Student: The target is 14-3-3 protein epsilon: MADREHFVYQAKLAEQAERYDEMVESMKSVAGKDVELTVEERNLLSVAYKNVIGARRASWRIISSIEQKEESKGGEDKLKMIREYRQTSNKRWVLICRFLS

The starting antibody Fv, numbered sequentially along each chain, is: VH: DVQLQESGPSLVKPSQTLSLTCSVTGDIDEYDEWSWIRKFPGNRLEYMGYVDFKGLAEYNPSLKSRISITRDTSKNQYYLDLNSVTTEDTATYYCANMDLTYWGQGTLVTVSA VL: DIVLTQSPATLSVTPGNSVSLSCRASQSVDVFLHWYQQKSHESPRLLIKYIKKLESGIPSRFSGSGSGTDFTLSINSVETEDFGMYFCQQGMTDILTFGGGTKLEIK

Predicted starting complex, target first:
């Protein structure tokens, strides 16, 4: 089985498993080939993109809720950890977004 | 800081398409996302939808069959098209950033024969 | 859809008195409840984010409280520049919703 077909199948498995971060990684391997994407491959990439963006928005809301609750308690040590986690997550999201562009 | 300004016609006839432009300047980047909101004469606010950095939009279900929100990131311009308008679409239209911290000045659009 | 119900619709007050404005959500909005002021011929202005966090430049006479589905905006010693519309807004969903507004007017 060709490497391209392997990565496409891996992306389909990741989609079924709702592992959209893994779906993006598989599709990066497909998009990194020096050929045009098929309709199916473009659709898979679009699905992966939409779900990563949606998951990021949901994660951002969860982290924002935790941060606001800790700010009310005055938990400075935990606030530092929450803010570092958000910053790390933002760096990963930016890298994914630049790839999908 | 971010500045937004709406532009377009102030009068639109029923059944026509209302088309507005939001021009944005200031501390912005290509990943920013933009919203449209309107205020009816009775002071009711309605969130219309937004366009993400890739140009994909999400719309208020009440408007989904009639609305289109698009962007031209190279011009920092964001567009609202509302099809088949009626007098009930008379409102002040605002563009804003995604979390609604920055708003345009607003433009009154009257739908009248 | 998350419905926000504001009450009262209109609140008449003499400057110097204190008021409270109510916002009730049809389901929990967690911490994602924000308050806006809109004066005549102006755009909405963000007053309070996350239930109670005052935005920069907003006078300390404004405060927010509540949790879950029941929220209050309080104005201590109303000033003449405070008259106008007040809206609550939920940020739980990607399509945002606003309350119906409370008009604060001079008695």
């Amino acid at each position: 089985m060709a490497d391209r077909e392997h990565f496409v199948y891996q992306a389909k498995l990741a989609e079924q498993a709702e592992r959209y971060d893994e779906m993006v990684e598989s599709m990066k391997s497909v998009a990194g080939k020096d050929v045009e994407l098929t309709v199916e491959e473009r659709n898979l990439l679009s699905v992966a993109y939409k779900n990563v963006i949606g998951a990021r928005r949901a994660s951002w809301r969860i982290i924002s809720s935790i941060e606001q609750k800790e700010e009310s308690k005055g938990g400075e040590d935990k606030l530092k950890m929450i803010r570092e986690y958000r910053q790390t997550s933002n760096k990963r999201w930016v890298l994914i977004c630049r790839f999908l562009s | 800081d971010v500045q937004l300004q709406e532009s377009g016609p102030s009068l639109v006839k029923p059944s026509q398409t209302l088309s507005l432009t939001c021009s944005v300047t200031g501390d912005i980047d290509e990943y920013d996302e933009w919203s449209w909101i309107r205020k009816f004469p009775g002071n009711r606010l309605e969130y219309m939808g937004y366009v993400d950095f890739k140009g994909l939009a999400e719309y208020n279900p009440s408007l989904k069959s009639r609305i289109s929100i698009t962007r031209d990131t190279s011009k920092n311009q964001y567009y609202l098209d509302l099809n088949s308008v009626t007098t009930e679409d008379t409102a002040t239209y605002y563009c804003a950033n995604m979390d609604l911290t920055y708003w345009g000045q607003g433009t009154l659009v009257t739908v009248s024969a | 859809d998350i419905v926000l119900t504001q009450s009262p619709a209109t609140l008449s007050v003499t400057p110097g008195n204190s008021v409270s404005l109510s916002c009730r959500a049809s389901q929990s909005v967690d911490v994602f409840l924000h308050w806006y002021q809109q004066k005549s011929h102006e755009s909405p202005r963000l007053l309070i984010k996350y239930i109670k966090k005052l935005e920069s430049g907003i006078p300390s006479r404004f405060s927010g409280s509540g949790s879950g589905t029941d929220f209050t905006l309080s104005i201590n010693s109303v000033e003449t520049e405070d008259f106008g519309m007040y809206f609550c807004q939920q940020g739980m969903t990607d399509i945002l919703t606003f309350g119906g507004g409370t008009k604060l007017e001079i008695k």

Every structure and effect here is a computed prediction, with no lab measurement behind it.

Does heavy-chain D52N/L56M with light-chain Y50W/D94V reduce affinity for the target?

Tutor: Yes, predicted affinity falls sharply. In the starting design, our baseline, heavy-chain L56 rests against target Y49, which D52 only grazes. Light-chain Y50 lies against target Q68, and light-chain D94 forms a salt bridge with target R61. Valine cannot keep that charge pair, but the mutant has no reliable pose, so the cause is uncertain.

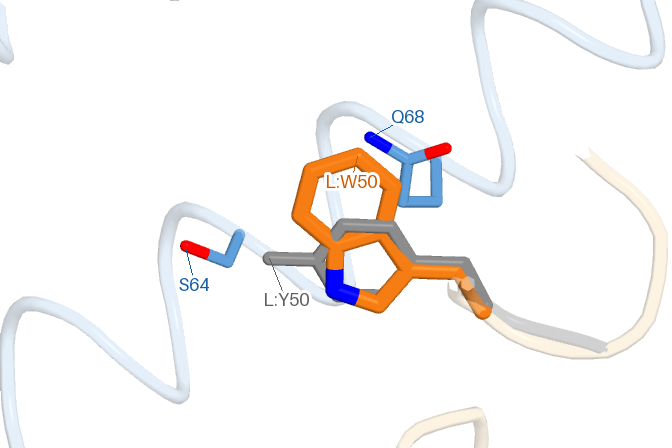
Light-chain Y50W is overlaid on the earlier pose near target S64 and Q68, with the old side chain gray, the new one orange and target residues blue. Here and below, any dashes link polar atoms that lie close in one sampled model; a bond that most other predictions lack is treated as absent in the text.

Student: How does binding shift, if at all, with heavy-chain Y31T/K54F/L56Y and light-chain M92Q?

Tutor: It shifts upward in the prediction, making this the baseline. Heavy-chain K54 touches target Y49 and hydrogen-bonds to the L100 backbone, whereas phenylalanine nestles among target Y49, I53, W93, C97 and L100. That largely hydrophobic patch plausibly suits a ring better than a charge, though no change is isolated.

Heavy-chain residue 31 trades target W93 for V94 while keeping C97, and heavy-chain residue 56 moves from target Y49 to K50. Light-chain residue 92 keeps its backbone hydrogen bond to target R61. Nearby, heavy-chain E30 gains a salt bridge with target R98, and heavy-chain F53 leaves target I53 and W93 and reaches S101.

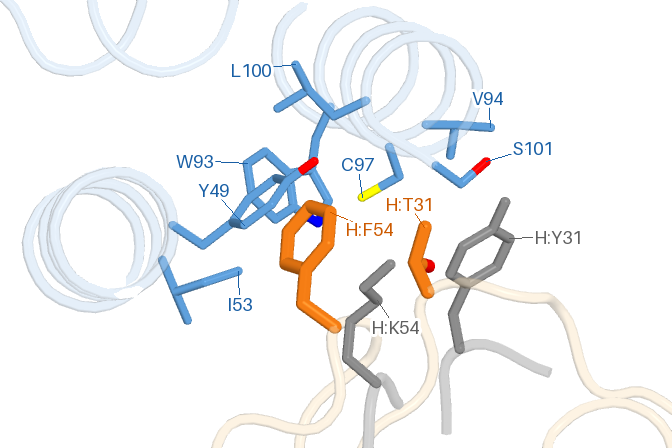
Heavy-chain K54F/Y31T is shown with target Y49, I53, W93, V94, C97 and L100.

Student: Should heavy-chain T31W/F54S with light-chain F32W/Y50L be considered a gain-of-binding mutant?

Tutor: No, it is predicted to lose binding badly, and it docks differently. Heavy-chain residue 54 leaves the hydrophobic patch for target W60, and heavy-chain residue 31 moves to target R57, W60 and R61. Light-chain residues 32 and 50 abandon the target's R61 to Q68 stretch for the area around L100. These contacts belong to another pose, so they say little about any single change.

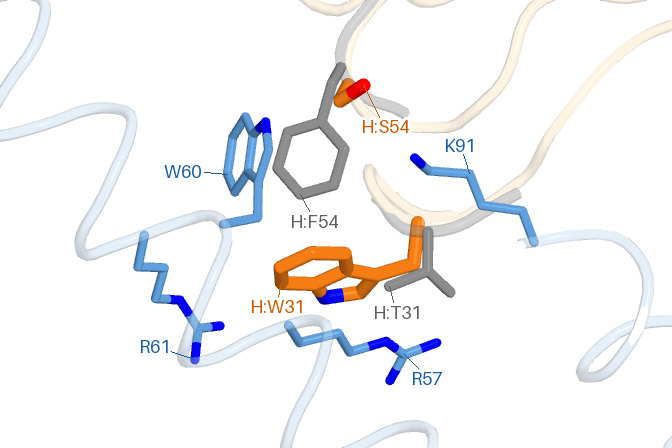
Heavy-chain F54S/T31W is shown near target R57, W60, R61 and K91, with the old binder overlaid on the new pose.

Student: Rank heavy-chain E30F/T31G against the baseline: which binds more strongly?

Tutor: The baseline is expected to. Phenylalanine touches target C97 and R98 but gives up glutamate's salt bridge to R98. Glycine only skims target W93 and C97, where threonine sits against V94 and C97. Either loss could matter.

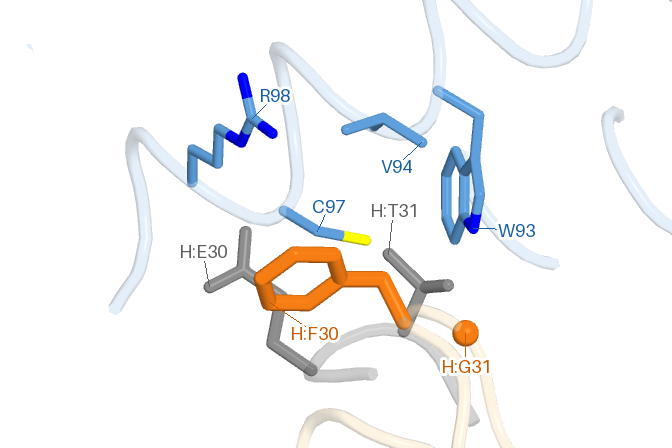
Heavy-chain E30F/T31G appears beside target W93, V94, C97 and R98.

Student: Hypothetically, would heavy-chain D99E make binding worse or better?

Tutor: Neither, as modelled, so the baseline stays. This CDR-H3 residue has no lasting contact with the target in either form, and the change keeps its charge.

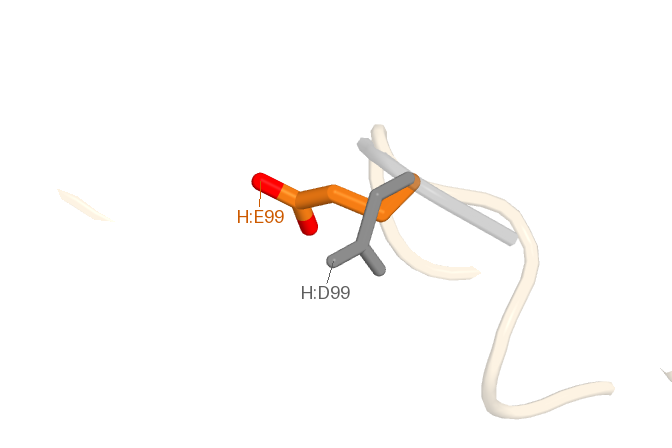
Heavy-chain D99E is shown, with no target residue near enough to draw.

Student: What does light-chain D30Y/F32T/K53H/D94W do to affinity?

Tutor: It lowers predicted affinity greatly. In the baseline, light-chain D30, K53 and D94 form salt bridges with target K69, E71 and R61 respectively, while light-chain F32 covers target R61, S64 and S65. Removing the complementary charges and the ring together probably undermines the light chain's hold, but no dependable pose emerges to show how.

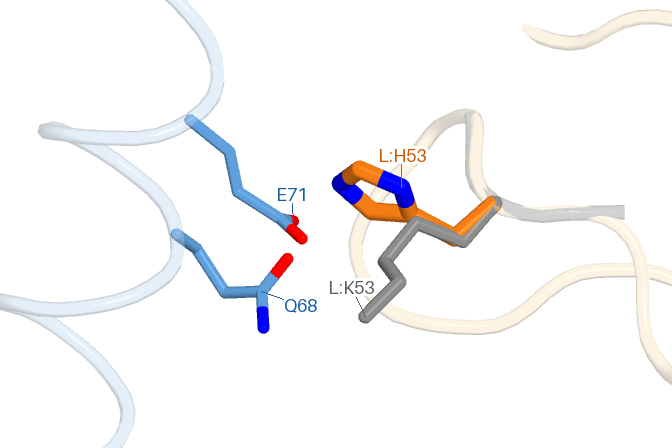
Light-chain K53H is overlaid on the earlier pose beside target Q68 and E71.

Student: Does heavy-chain E33Q with light-chain V31M/F32Y/Y50F reduce affinity?

Tutor: Yes, computed affinity drops steeply. In the baseline, heavy-chain E33 pairs with target R57, and the three light-chain residues line the target helix from R61 to K69. The changes look conservative, yet a close fit may not tolerate a longer side chain or a hydroxyl added or removed. The mutant cannot be placed with confidence, leaving the culprit unknown.

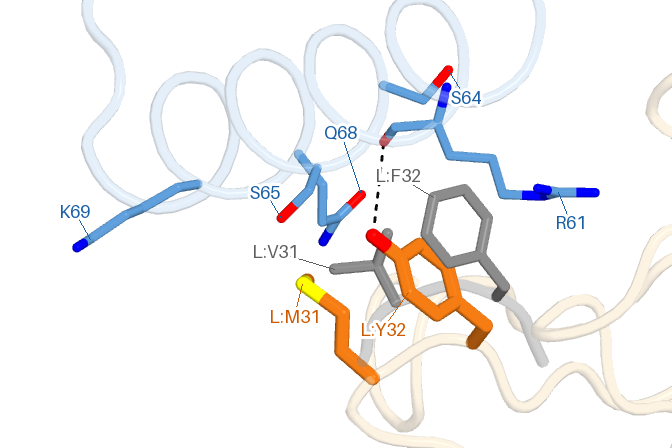
Light-chain F32Y/V31M appears with target R61, S64, S65, Q68 and K69.

Student: Can you tell me how binding shifts with heavy-chain E33I and light-chain G91E?

Tutor: It is predicted to shift far downward. Isoleucine cannot make a polar bond to target R57. Light-chain G91 bonds to target R61 through its backbone, and there may be no room for glutamate's side chain. Both are guesses, as the mutant's pose is unresolved.

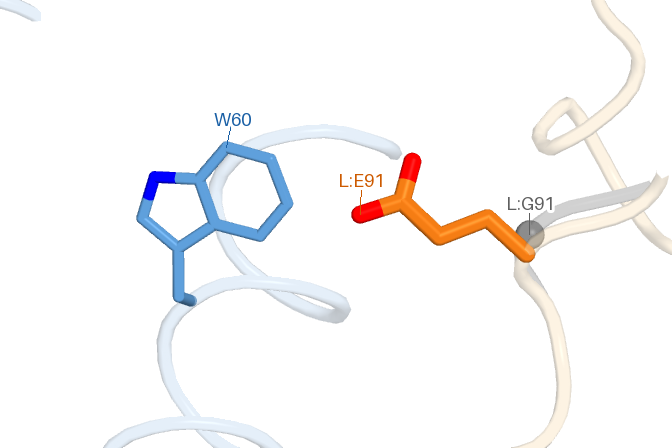
Light-chain G91E is shown near target W60.

Student: Does heavy-chain F53I/Y56M with light-chain Y50K/G91A count as a gain of binding?

Tutor: No, the prediction is a large loss. In the baseline, heavy-chain F53 meets target C97 and S101, heavy-chain Y56 meets target K50, and light-chain Y50 meets target Q68. All those rings go, along with the glycine that bonds to target R61. Without a trustworthy pose, the contacts cannot apportion blame.

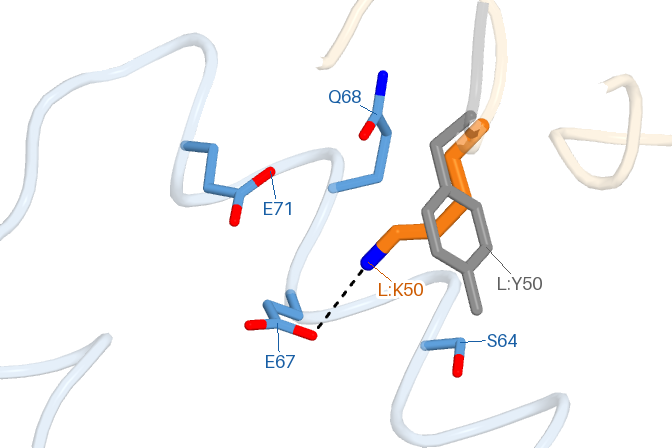
Light-chain Y50K appears with target S64, E67, Q68 and E71.

Student: Which binds more strongly, heavy-chain F53S or the baseline?

Tutor: The mutant is predicted to be stronger and becomes the baseline. Serine gives up the ring's contacts with target C97 and S101 and only brushes I53. However, heavy-chain Y56 now reaches target S46, and heavy-chain E58 forms a salt bridge with target K50. The smaller residue may let CDR-H2 settle more favorably, so the benefit would come through its neighbors.

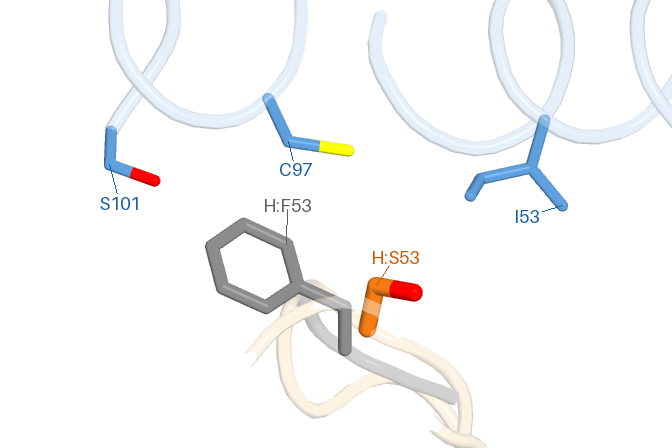
Heavy-chain F53S is shown with target I53, C97 and S101.

Student: Would heavy-chain T101D make this a worse binder or a better one?

Tutor: Neither, by prediction, and it is not kept. Neither side chain steadily touches the target from this CDR-H3 position. Heavy-chain F54 loses touch with target I53, at no evident cost.

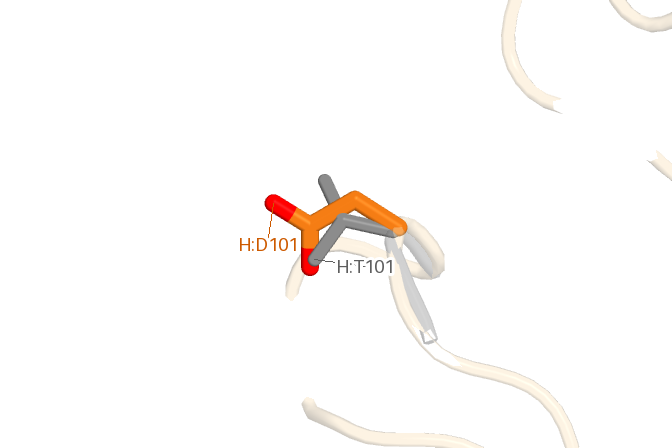
Heavy-chain T101D is shown, with no target residue within drawing range.

Student: What does light-chain F32V do to affinity?

Tutor: It lowers modelled affinity severely. Phenylalanine spreads over target R61, S64 and S65, whereas valine hardly reaches S65. Heavy-chain contacts rearrange too, including the loss of those from D52 and F54 to target I53. Since this is a lone change, it suggests that a broad ring against this helix helps seat the whole antibody.

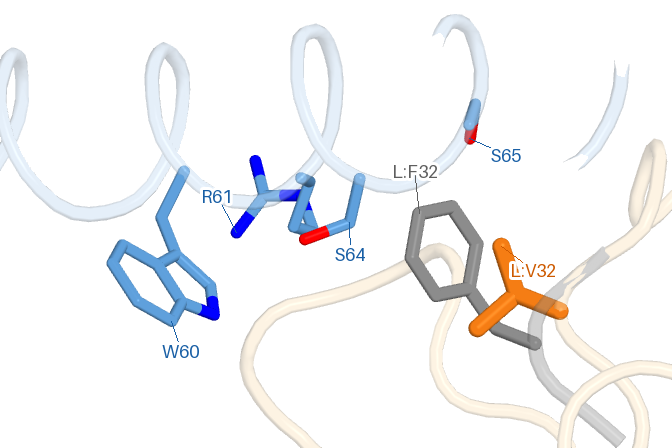
Light-chain F32V appears beside target W60, R61, S64 and S65.

Student: Does heavy-chain E33Q/S53V reduce affinity?

Tutor: No, predicted affinity increases, and this becomes the baseline. Glutamine replaces the salt bridge to target R57 with a hydrogen bond, so a charge seems unnecessary there. Valine reaches target C97, restoring a nonpolar contact without phenylalanine's bulk. Heavy-chain F54 also gains target V52, and light-chain D94 leans against target R57. Either change could be responsible. E33Q also belongs to an earlier, poorly ranked mutant, so a group's failure need not condemn each member.

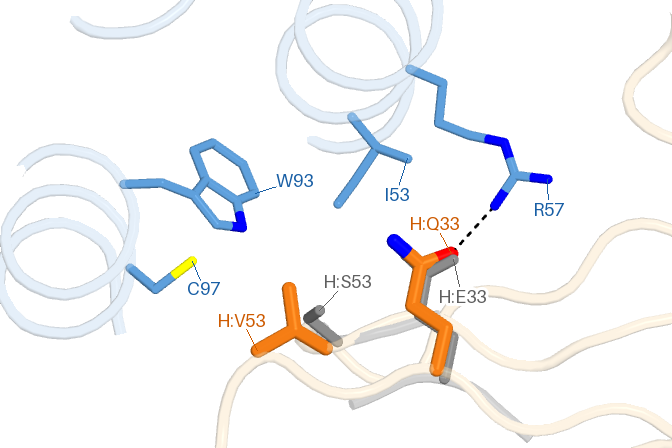
Heavy-chain E33Q/S53V is shown with target I53, R57, W93 and C97.

Student: Does binding shift with heavy-chain F54Q/Y56R and light-chain K52M/Q92Y?

Tutor: Computed binding shifts far downward. Glutamine replaces the ring in the hydrophobic patch, and arginine brings a positive charge to where tyrosine lies along target S46, Y49 and K50. Methionine cannot reproduce lysine's hydrogen bond to target S72, though the backbone bond from light-chain residue 92 to target R61 could in principle survive. No convincing pose is available to separate these effects.

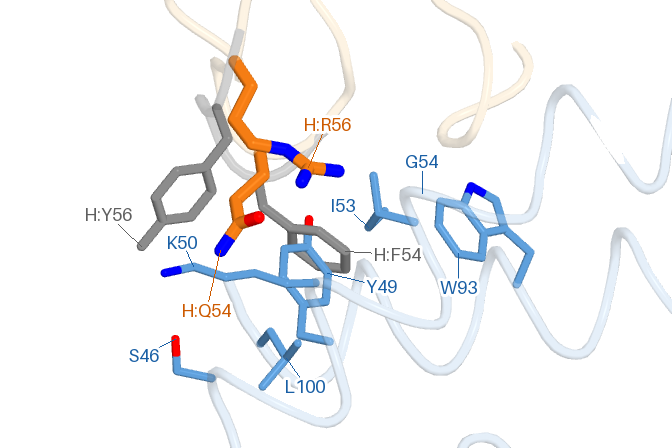
Heavy-chain F54Q/Y56R appears with target S46, Y49, K50, I53, W93 and L100.

Student: Is heavy-chain Y50F/V53P a gain-of-binding mutant?

Tutor: No, it suffers a large predicted loss. Phenylalanine keeps tyrosine's contact with target R57, but proline loses target C97. Heavy-chain F54 slips off target V52, and heavy-chain Y56 leaves target S46 and Y49 for I53. Proline's restricted backbone may distort CDR-H2, although the missing hydroxyl could also contribute.

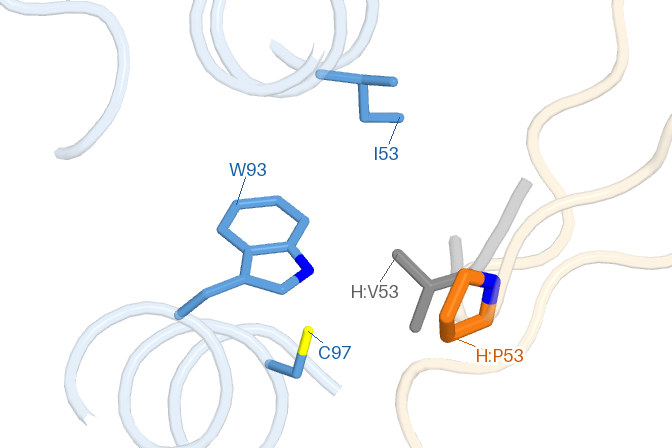
Heavy-chain V53P is shown near target I53, W93 and C97.

Student: Rank heavy-chain F54Y against the baseline: which is stronger?

Tutor: The baseline binds more strongly in the prediction. Phenylalanine sits among target Y49, V52, I53, C97 and L100, while tyrosine lies against W93, C97 and R98. Heavy-chain T31 is also displaced from target V94 and C97. The added hydroxyl probably fits poorly in the hydrophobic patch.

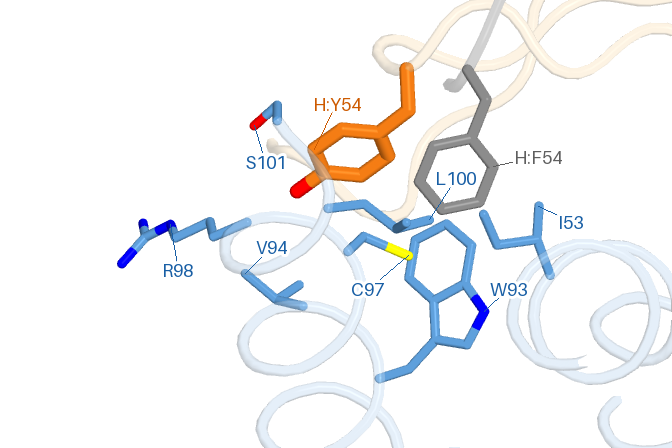
Heavy-chain F54Y appears with target I53, W93, V94, C97, R98 and L100.

Student: Which design is best overall?

Tutor: The one carrying heavy-chain Y31T/E33Q/F53V/K54F/L56Y and light-chain M92Q. It has a confidently modelled interface and is predicted to bind far better than the start: VH: DVQLQESGPSLVKPSQTLSLTCSVTGDIDETDQWSWIRKFPGNRLEYMGYVDVFGYAEYNPSLKSRISITRDTSKNQYYLDLNSVTTEDTATYYCANMDLTYWGQGTLVTVSA VL: DIVLTQSPATLSVTPGNSVSLSCRASQSVDVFLHWYQQKSHESPRLLIKYIKKLESGIPSRFSGSGSGTDFTLSINSVETEDFGMYFCQQGQTDILTFGGGTKLEIK

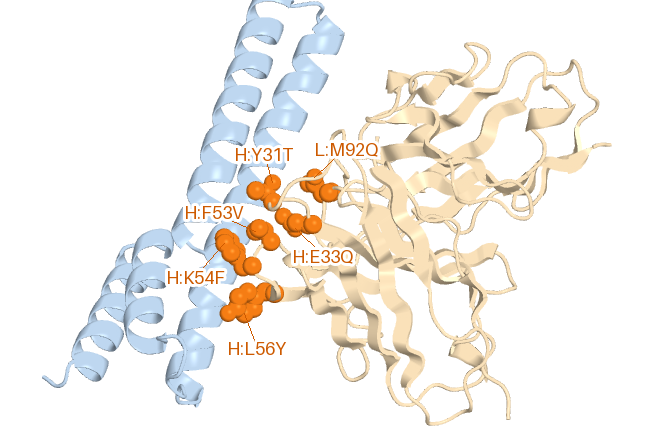
The whole final complex shows the target in pale blue, the binder in pale orange and side chains that differ from the start as orange spheres.

Student: What does this target want from a binder?

Tutor: The predictions favor phenylalanine at two anchors: heavy-chain 54, in the hydrophobic patch around target I53 and C97, and light-chain 32, against target R61 to S65. Tyrosine at the first and valine at the second each hurt on their own. At heavy-chain 53, they favor compact serine or valine over phenylalanine.

With less direct evidence, they favor heavy-chain T31 near target V94, Y56 along target K50, and a hydrogen-bonding Q33 facing target R57. They also favor keeping complementary charges: heavy-chain E30 and E58 opposite target R98 and K50, and light-chain D30, K53 and D94 opposite target K69, E71 and R61.

They argue against removing several rings or charge pairs at once. Proline at heavy-chain 53 and replacements of light-chain Y50 or G91 also look risky, though these appear only alongside other changes.